# A helical minibinder against Mycoplasma ribonucleotide reductase

The binder covers a surface of Mycoplasma ribonucleotide reductase where loops and helices present a hydrophobic patch of phenylalanine and leucine, bordered by asparagines, arginines and aspartates. The 77-residue minibinder lays its second and third helices across it.

Target sequence: MLLAYISRTNNIQNIVNKLSLDAKSIINISDNPDLILEQDFCLLTYTDFLGQIPDIVLSFLSKNSLKLKAVAGSGNRNFGRNFCGAAKKIQELYHVPIVALFELSGDDESIRNFKEFLITH

Starting binder: PSEIEREINRMKDELLALVAKHRSELSPKINQQFIDKIEEVHDNMMANAPDLSPQSVQNTLDEMVQQHEDLVEKARQ

This is the structural model for those sequences.
């Protein structure tokens, strides 16, 4: 499964780097905002102010929702109820499973489990 | 207060100063929403202070600074 990601800080980029996926399986949304994906993908996103979905993610999904099959989030638990709010909203809007919720740059076990999901689906 | 609690208080003060610095660039509603978020995050972190590290406080500050910068940049467009 393709991984499409967006990173505002280094947290999501660090997760992506640790995943060590084939470069062909990875889409950086910031570098490819208008790209139309022809394969199933998982979205890895941060959460915007007040638990919102980032505008760039909404725009990307407006063009790619049919191939979206899973969502993952990274966030900061210090934000309380807004922790990974974008991933939760995407799950509700697009009826896709949340397959991972990372705190910041994640831990080794969580990253290993997420890689297993991406490789086997 | 403990050292980590002082760090959390400094984070709140820095964020409130950031809001004041850019007050005229955002609507009163957005400014108040951000202030309310600062207070909520501060109170949540104080309640969990024994479990937090200085790095956790710095990460939270950096993220909220970035959220505020994004709001200001959006308003300028």

All structures and binding outcomes here come from computation, and none has been measured. Each variant is compared with the reference, the best design up to that point. Target residues are labelled as such, and all others belong to the binder.

## Lys37Phe

Lys37, on helix 2, lies against target Phe49 and Phe79 and hydrogen-bonds to the latter's backbone. With phenylalanine there, computed binding goes up, and the variant becomes the reference. The ring meets both target phenylalanines, and Glu40 now rests against target Arg81. Aromatic packing probably suits this patch better than a charged chain, even without the hydrogen bond.

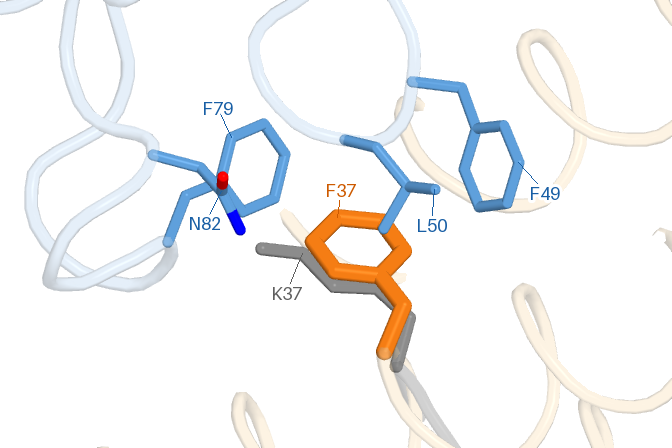
Lys37Phe, with the old side chain gray, the new one orange, and target Phe49, Leu50, Phe79 and Asn82 blue. Only one of the repeated predictions is pictured each time, with dashes for its possible hydrogen bonds; the text counts only contacts that most of the models share.

## Leu71Ala

Alanine replaces Leu71, which touches target Phe49 from helix 3. Predicted binding is about the same, so the reference stays. Ala71 makes no lasting contact, suggesting that the leucine's packing contributes little.

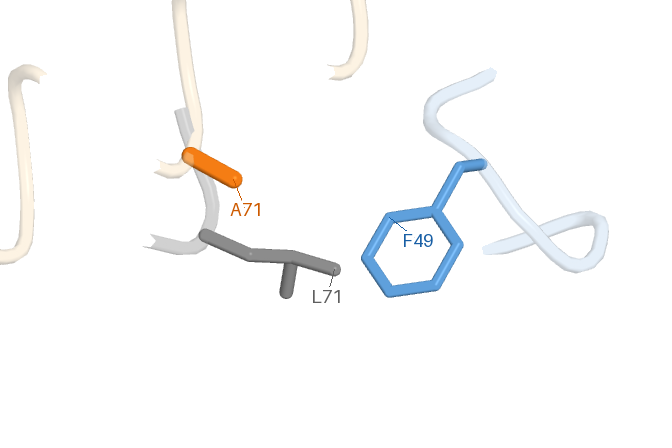
Leu71Ala beside target Phe49.

## Phe37Trp and Ser56Thr

Phe37 sits against target Phe49 and Phe79, while Ser56 hydrogen-bonds to target Asn78. Enlarging both brings a large predicted loss. Trp37 keeps both aromatic partners, but Thr56 only grazes target Asn78, and Thr60 loses its bond to that residue. Disturbed hydrogen bonding or an oversized ring could be responsible.

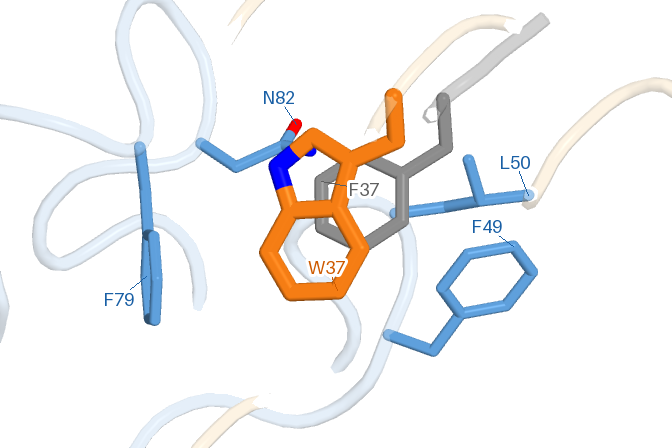
Phe37Trp among target Phe49, Leu50, Phe79 and Asn82.

## Phe34Met and Glu63Gln

Phe34 contacts target Phe49; Glu63 hydrogen-bonds to target Asn76 and touches target Phe79. The double mutant is a better predicted binder, and both mutations carry forward. Met34 keeps its partner, while Gln63 both bonds to and lies against target Asn76. A more flexible side chain at 34 or the removal of charge at 63 may help, but neither is tested alone.

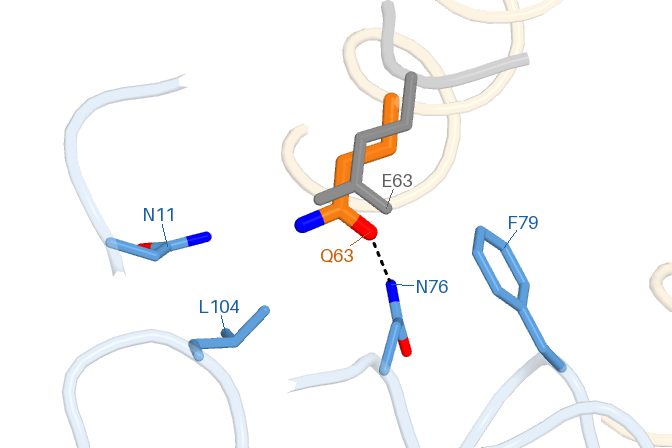
Glu63Gln near target Asn11, Asn76, Phe79 and Leu104.

## Asn59Gln and Gln67Asp

On helix 3, Asn59 brushes target Asn76 and Leu104, and Gln67 skims target Thr47, Asp48, Phe49 and Phe79. Computed binding goes down sharply when both change. Gln59 hardly reaches target Leu104, and Phe37 loses target Phe49. Asp67 forms a salt bridge with target Arg8 but sits near target Asp48, whose like charge may repel it.

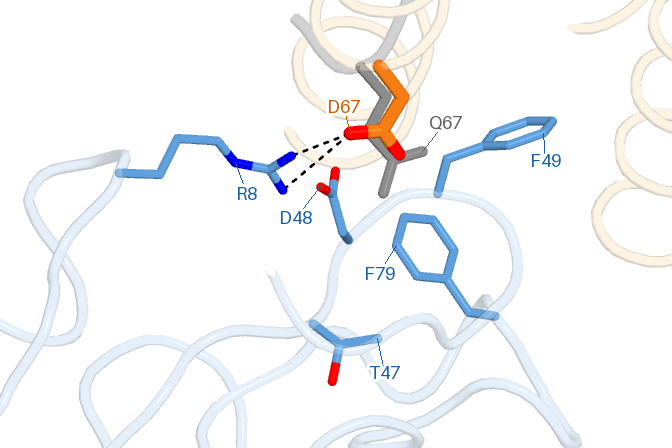
Gln67Asp with target Arg8, Asp48 and Phe49.

## Gln67Asp

Here only Gln67, loosely seated beside target Asp48 and Phe49, becomes aspartate. The result is a predicted loss, milder than with Asn59Gln included. Asp67 again pairs with target Arg8, and Lys74 gains a salt bridge to target Asp48. These apparently do not repay placing a short, charged side chain beside the hydrophobic patch.

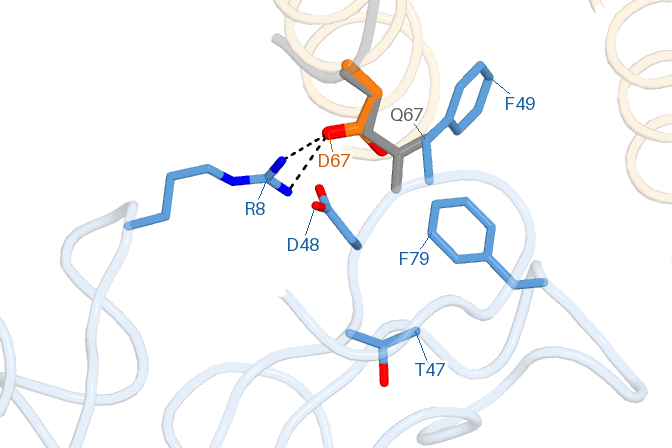
Gln67Asp amid target Arg8, Thr47, Asp48, Phe49 and Phe79.

## Leu52Trp and Lys74Glu

Leu52, in a loop, just reaches target Asn78, and Lys74 forms a salt bridge with target Asp55. This variant is a far poorer predicted binder, and its position on the target is uncertain. Repulsion between Glu74 and target Asp55 is plausible, as is crowding by tryptophan, but there are no reliable contacts to judge from.

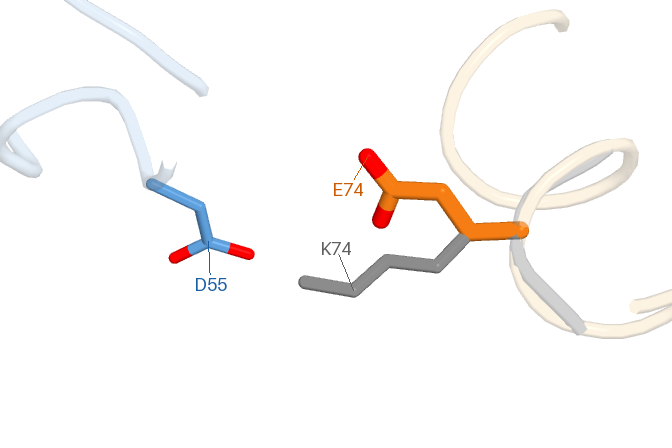
Lys74Glu near target Asp55, with the variant laid onto the earlier design's pose.

## Leu52Gln and Gln67Asp

Glutamine replaces Leu52, at the fringe of target Asn78, and aspartate replaces Gln67, beside target Asp48 and Phe49. Computed binding goes down. Gln52 hydrogen-bonds to target Asn78 as Ser56 lets go of it, and Asp67 pairs with target Arg8. The outcome resembles Gln67Asp alone, so trading hydrogen-bond partners seems to add little.

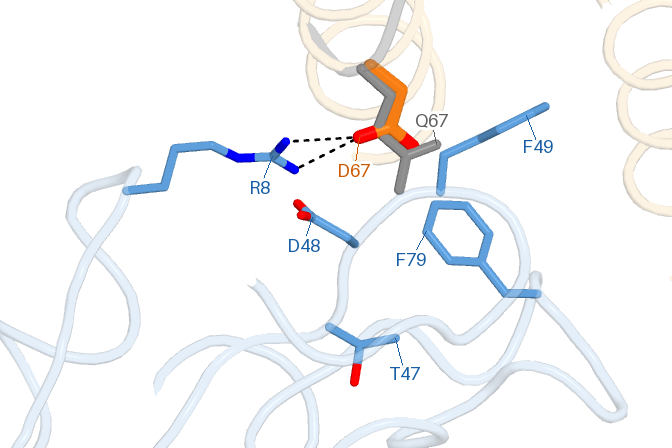
Gln67Asp beside target Arg8, Asp48 and Phe79.

## Met45His and Gln63His

Histidines replace Met45, which rests on target Asn78, and Gln63, which bonds to target Asn76. A large predicted loss follows, with no dependable model of the complex. The stiffer rings may fit poorly around these asparagines, though either mutation could be the cause.

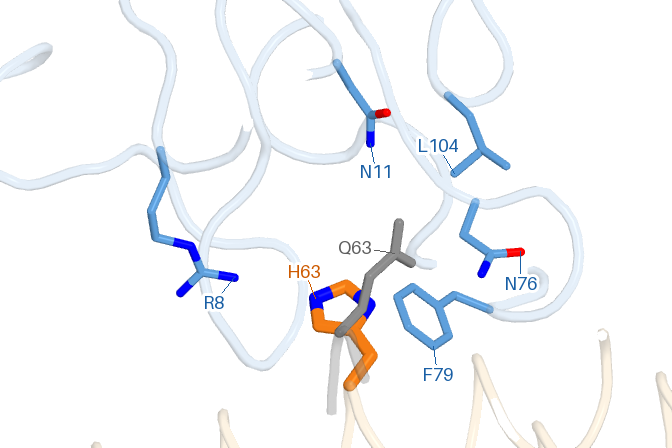
Gln63His with target Asn11, Asn76 and Phe79.

## Asn44Arg and Lys74Arg

Asn44 hydrogen-bonds to the backbone of target Asn78, and Lys74 pairs with target Asp55. Making both arginine leaves computed binding essentially level, and neither is kept. Arg44 lies along target Asn78 and Gly80, while Arg74 switches to target Asp48. The new contacts may be worth about as much as the old.

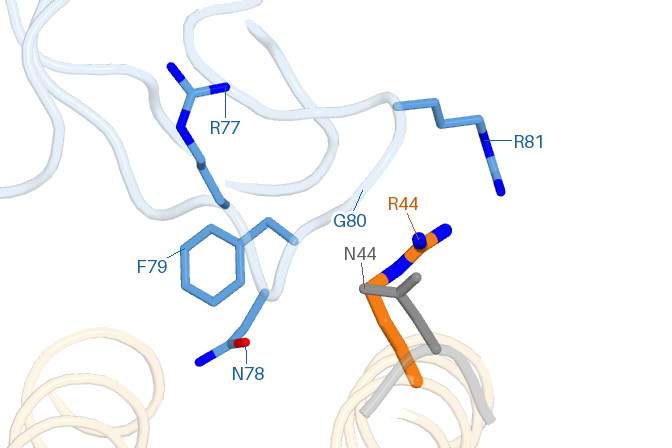
Asn44Arg alongside target Arg77 through Arg81.

## Gln67Met

Methionine replaces Gln67, which lightly touches target Thr47, Asp48, Phe49 and Phe79. The variant is a poorer predicted binder. Met67 and Gln63 settle against target Phe79, but Phe37 loses target Leu50 and Gln63 its packing with target Asn76. This partly polar site may prefer an amide to a hydrophobic tip.

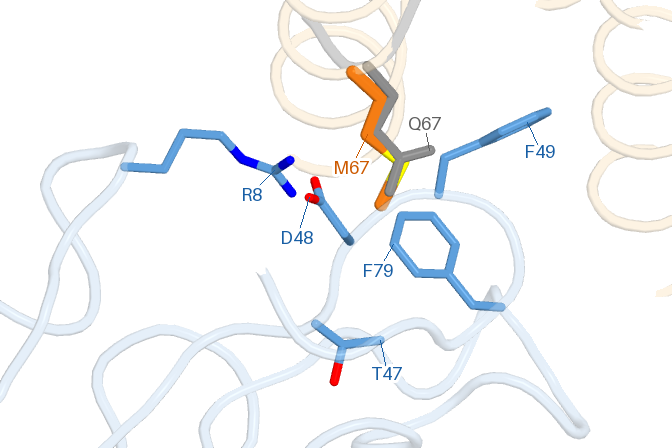
Gln67Met near target Asp48, Phe49 and Phe79.

## Ser56Glu and Gln63Glu

Ser56 and Gln63 hydrogen-bond to target Asn78 and Asn76, respectively. Turning both into glutamate gives a predicted loss. Both bonds survive, but Glu56 approaches target Glu103, and Phe37 loses target Leu50. Repulsion and the cost of stripping water from the acids are possible reasons.

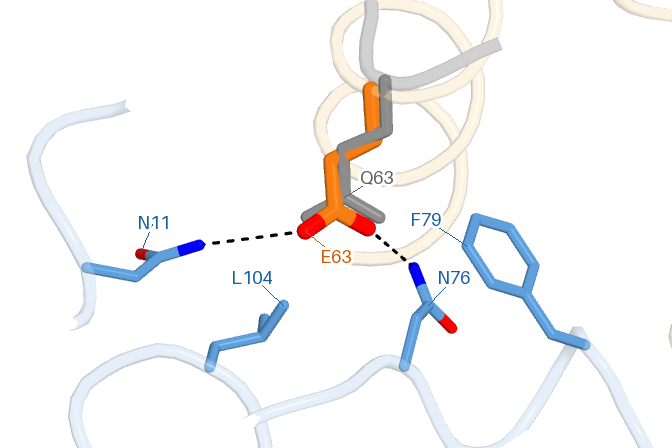
Gln63Glu with target Asn11, Asn76, Phe79 and Leu104.

## Met64Phe and Leu71Thr

Met64 lies against target Phe79, and Leu71 against target Phe49. With both mutated, computed binding goes down. Phe64 contacts target Phe49 instead, which Thr71 only grazes and Gln33 loses. Since alanine is tolerated at 71, the bulkier ring at 64 is the likelier cause, though it is not isolated.

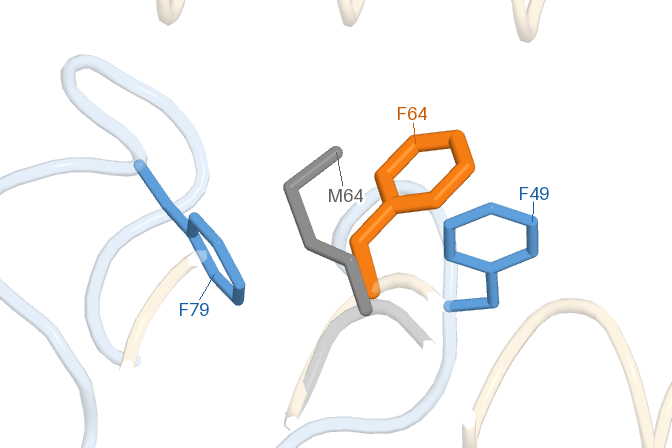
Met64Phe beside target Phe49 and Phe79.

## Leu52Pro and Gln67Asn

Leu52 brushes target Asn78, while Gln67 skims the target's Thr47 to Phe49 stretch and its Phe79. The predicted loss from this pair is large. Pro52 has no stable partner, Asn67 bonds to target Arg8, and Gln33 and Phe37 both lose target Phe49. Proline may distort the loop, or the shorter amide may shift the helices.

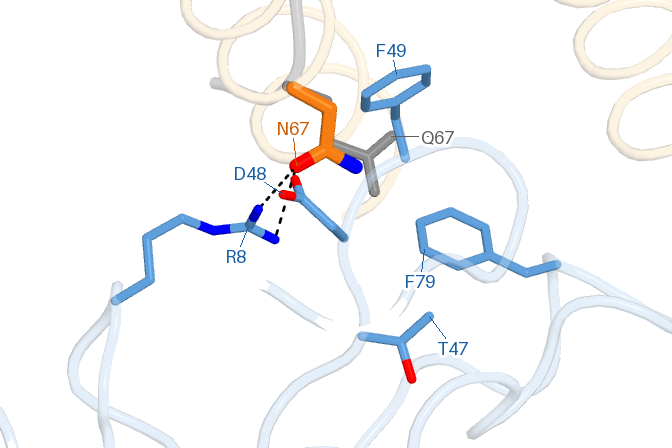
Gln67Asn with target Arg8, Asp48 and Phe49.

## Glu40Trp and Leu71Tyr

Aromatic residues replace Glu40, the salt-bridge partner of target Arg81, and Leu71, which touches target Phe49. Computed binding drops steeply. Trp40 lies on target Phe79 and Gly80, while Tyr71 bonds to target Asp48 and touches target Leu50. The added bulk probably cannot make up for the lost salt bridge and the disturbed packing of Gln33 and Phe37.

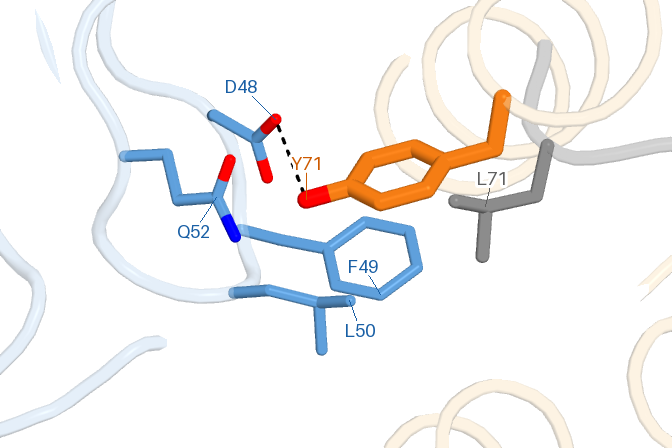
Leu71Tyr among target Asp48, Phe49, Leu50 and Gln52.

## Glu40Trp and Thr60Leu

Glu40 pairs with target Arg81, and Thr60 hydrogen-bonds to target Asn76 and Asn78. Replacing both makes a much poorer predicted binder that cannot be placed reliably on the target. Losing these polar anchors is a likely reason. Both variants with Trp40 fare badly, but neither tests it alone.

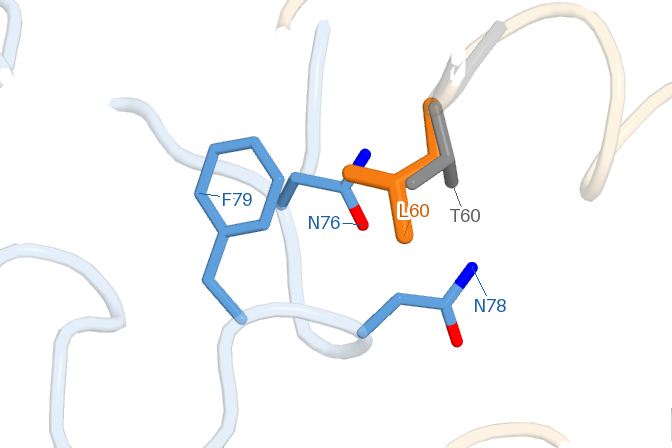
Thr60Leu near target Asn76, Asn78 and Phe79, with the variant laid onto the earlier design's pose.

## Gln33Leu and Asn59Ile

Gln33 lies against target Phe49 and Leu50, and Asn59 scarcely reaches target Asn76 and Leu104. Making both hydrophobic yields a predicted gain and a new reference. Leu33 keeps the same partners, and Ile59 now nestles against target Leu104. Each puts a nonpolar side chain on nonpolar surface, so either or both may contribute.

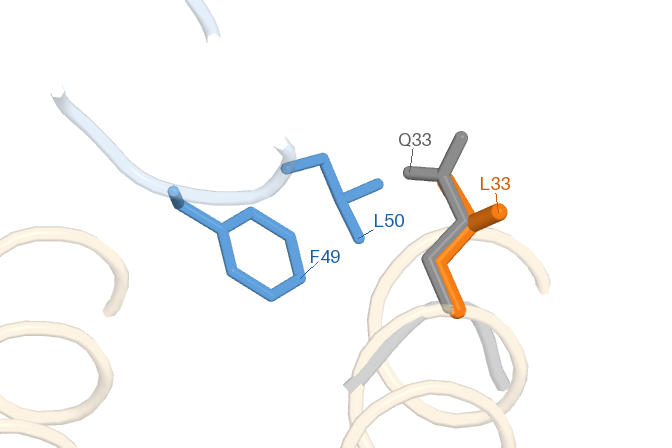
Gln33Leu beside target Phe49 and Leu50.

## Ile59Trp and Leu71Phe

Larger rings replace Ile59, on target Leu104, and Leu71, on target Phe49. Computed binding goes down a long way. Both keep their partners, although Gln66 loses target Arg8. The contacts do not explain so large a loss; crowding is one possibility.

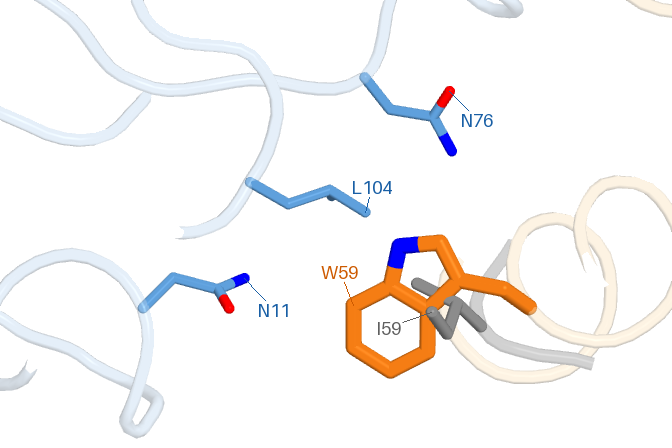
Ile59Trp near target Asn11, Asn76 and Leu104.

## Arg23Glu and Asp51Arg

Charges are reversed at Arg23 on helix 1 and Asp51 on helix 2, neither of which has a lasting target contact. Predicted binding barely changes, and the reference stands. The new side chains also stay clear of the target, which probably explains why.

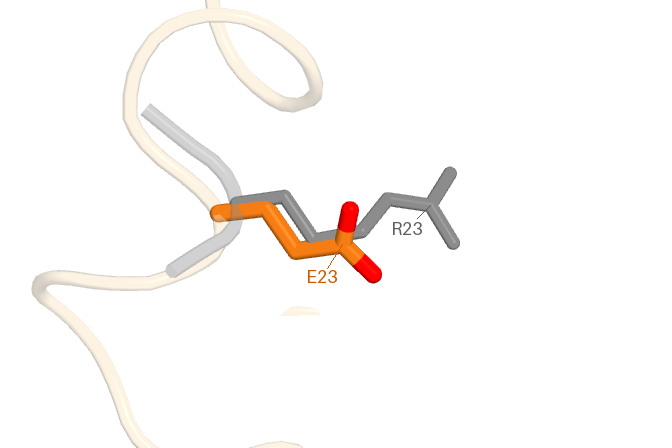
Arg23Glu, with no target residue close enough to draw.

## The final design

The best design carries Gln33Leu, Phe34Met, Lys37Phe, Asn59Ile and Glu63Gln. It is a far better predicted binder than the start, with a confidently modelled interface.

Final binder: PSEIEREINRMKDELLALVAKHRSELSPKINQLMIDFIEEVHDNMMANAPDLSPQSVQITLDQMVQQHEDLVEKARQ

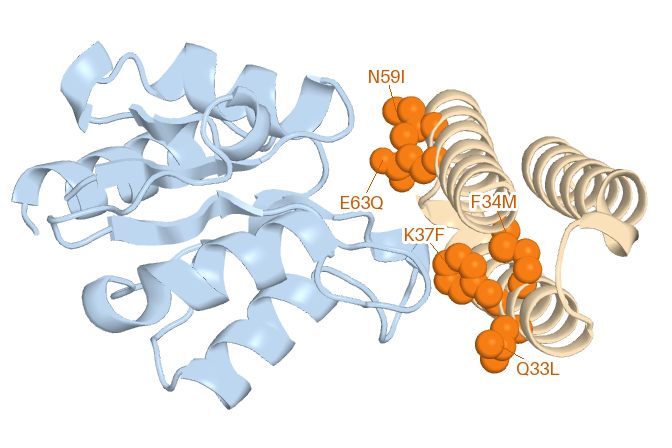
The final complex, with the target pale blue, the binder pale orange and side chains that differ from the start as orange spheres.

## What this target wants from a binder

The predictions favor hydrophobic cover for target Phe49, Leu50 and Phe79. Phe37 is the one gain shown in isolation, and Leu33, Met34, Val41 and Met64 share the patch, while Ile59 reaches target Leu104. Leu71 can shrink to alanine at little cost.

Around that core, they favor neutral hydrogen-bonding residues (Asn44, Ser56, Thr60 and Gln63) facing target Asn76 and Asn78, with Met45 alongside. Glu40, Asp70 and Lys74 supply opposite charges to target Arg81, Arg8 and Asp55, respectively. Position 67 does best as glutamine, even though its replacements make more obvious contacts.

The predictions disfavor aspartate or methionine at 67. On the weaker evidence of paired mutations, they also argue against tryptophan at 37, 40, 52 or 59, acids at 56, 63 or 74, phenylalanine at 64, and histidine or leucine at the tested positions facing the target asparagines.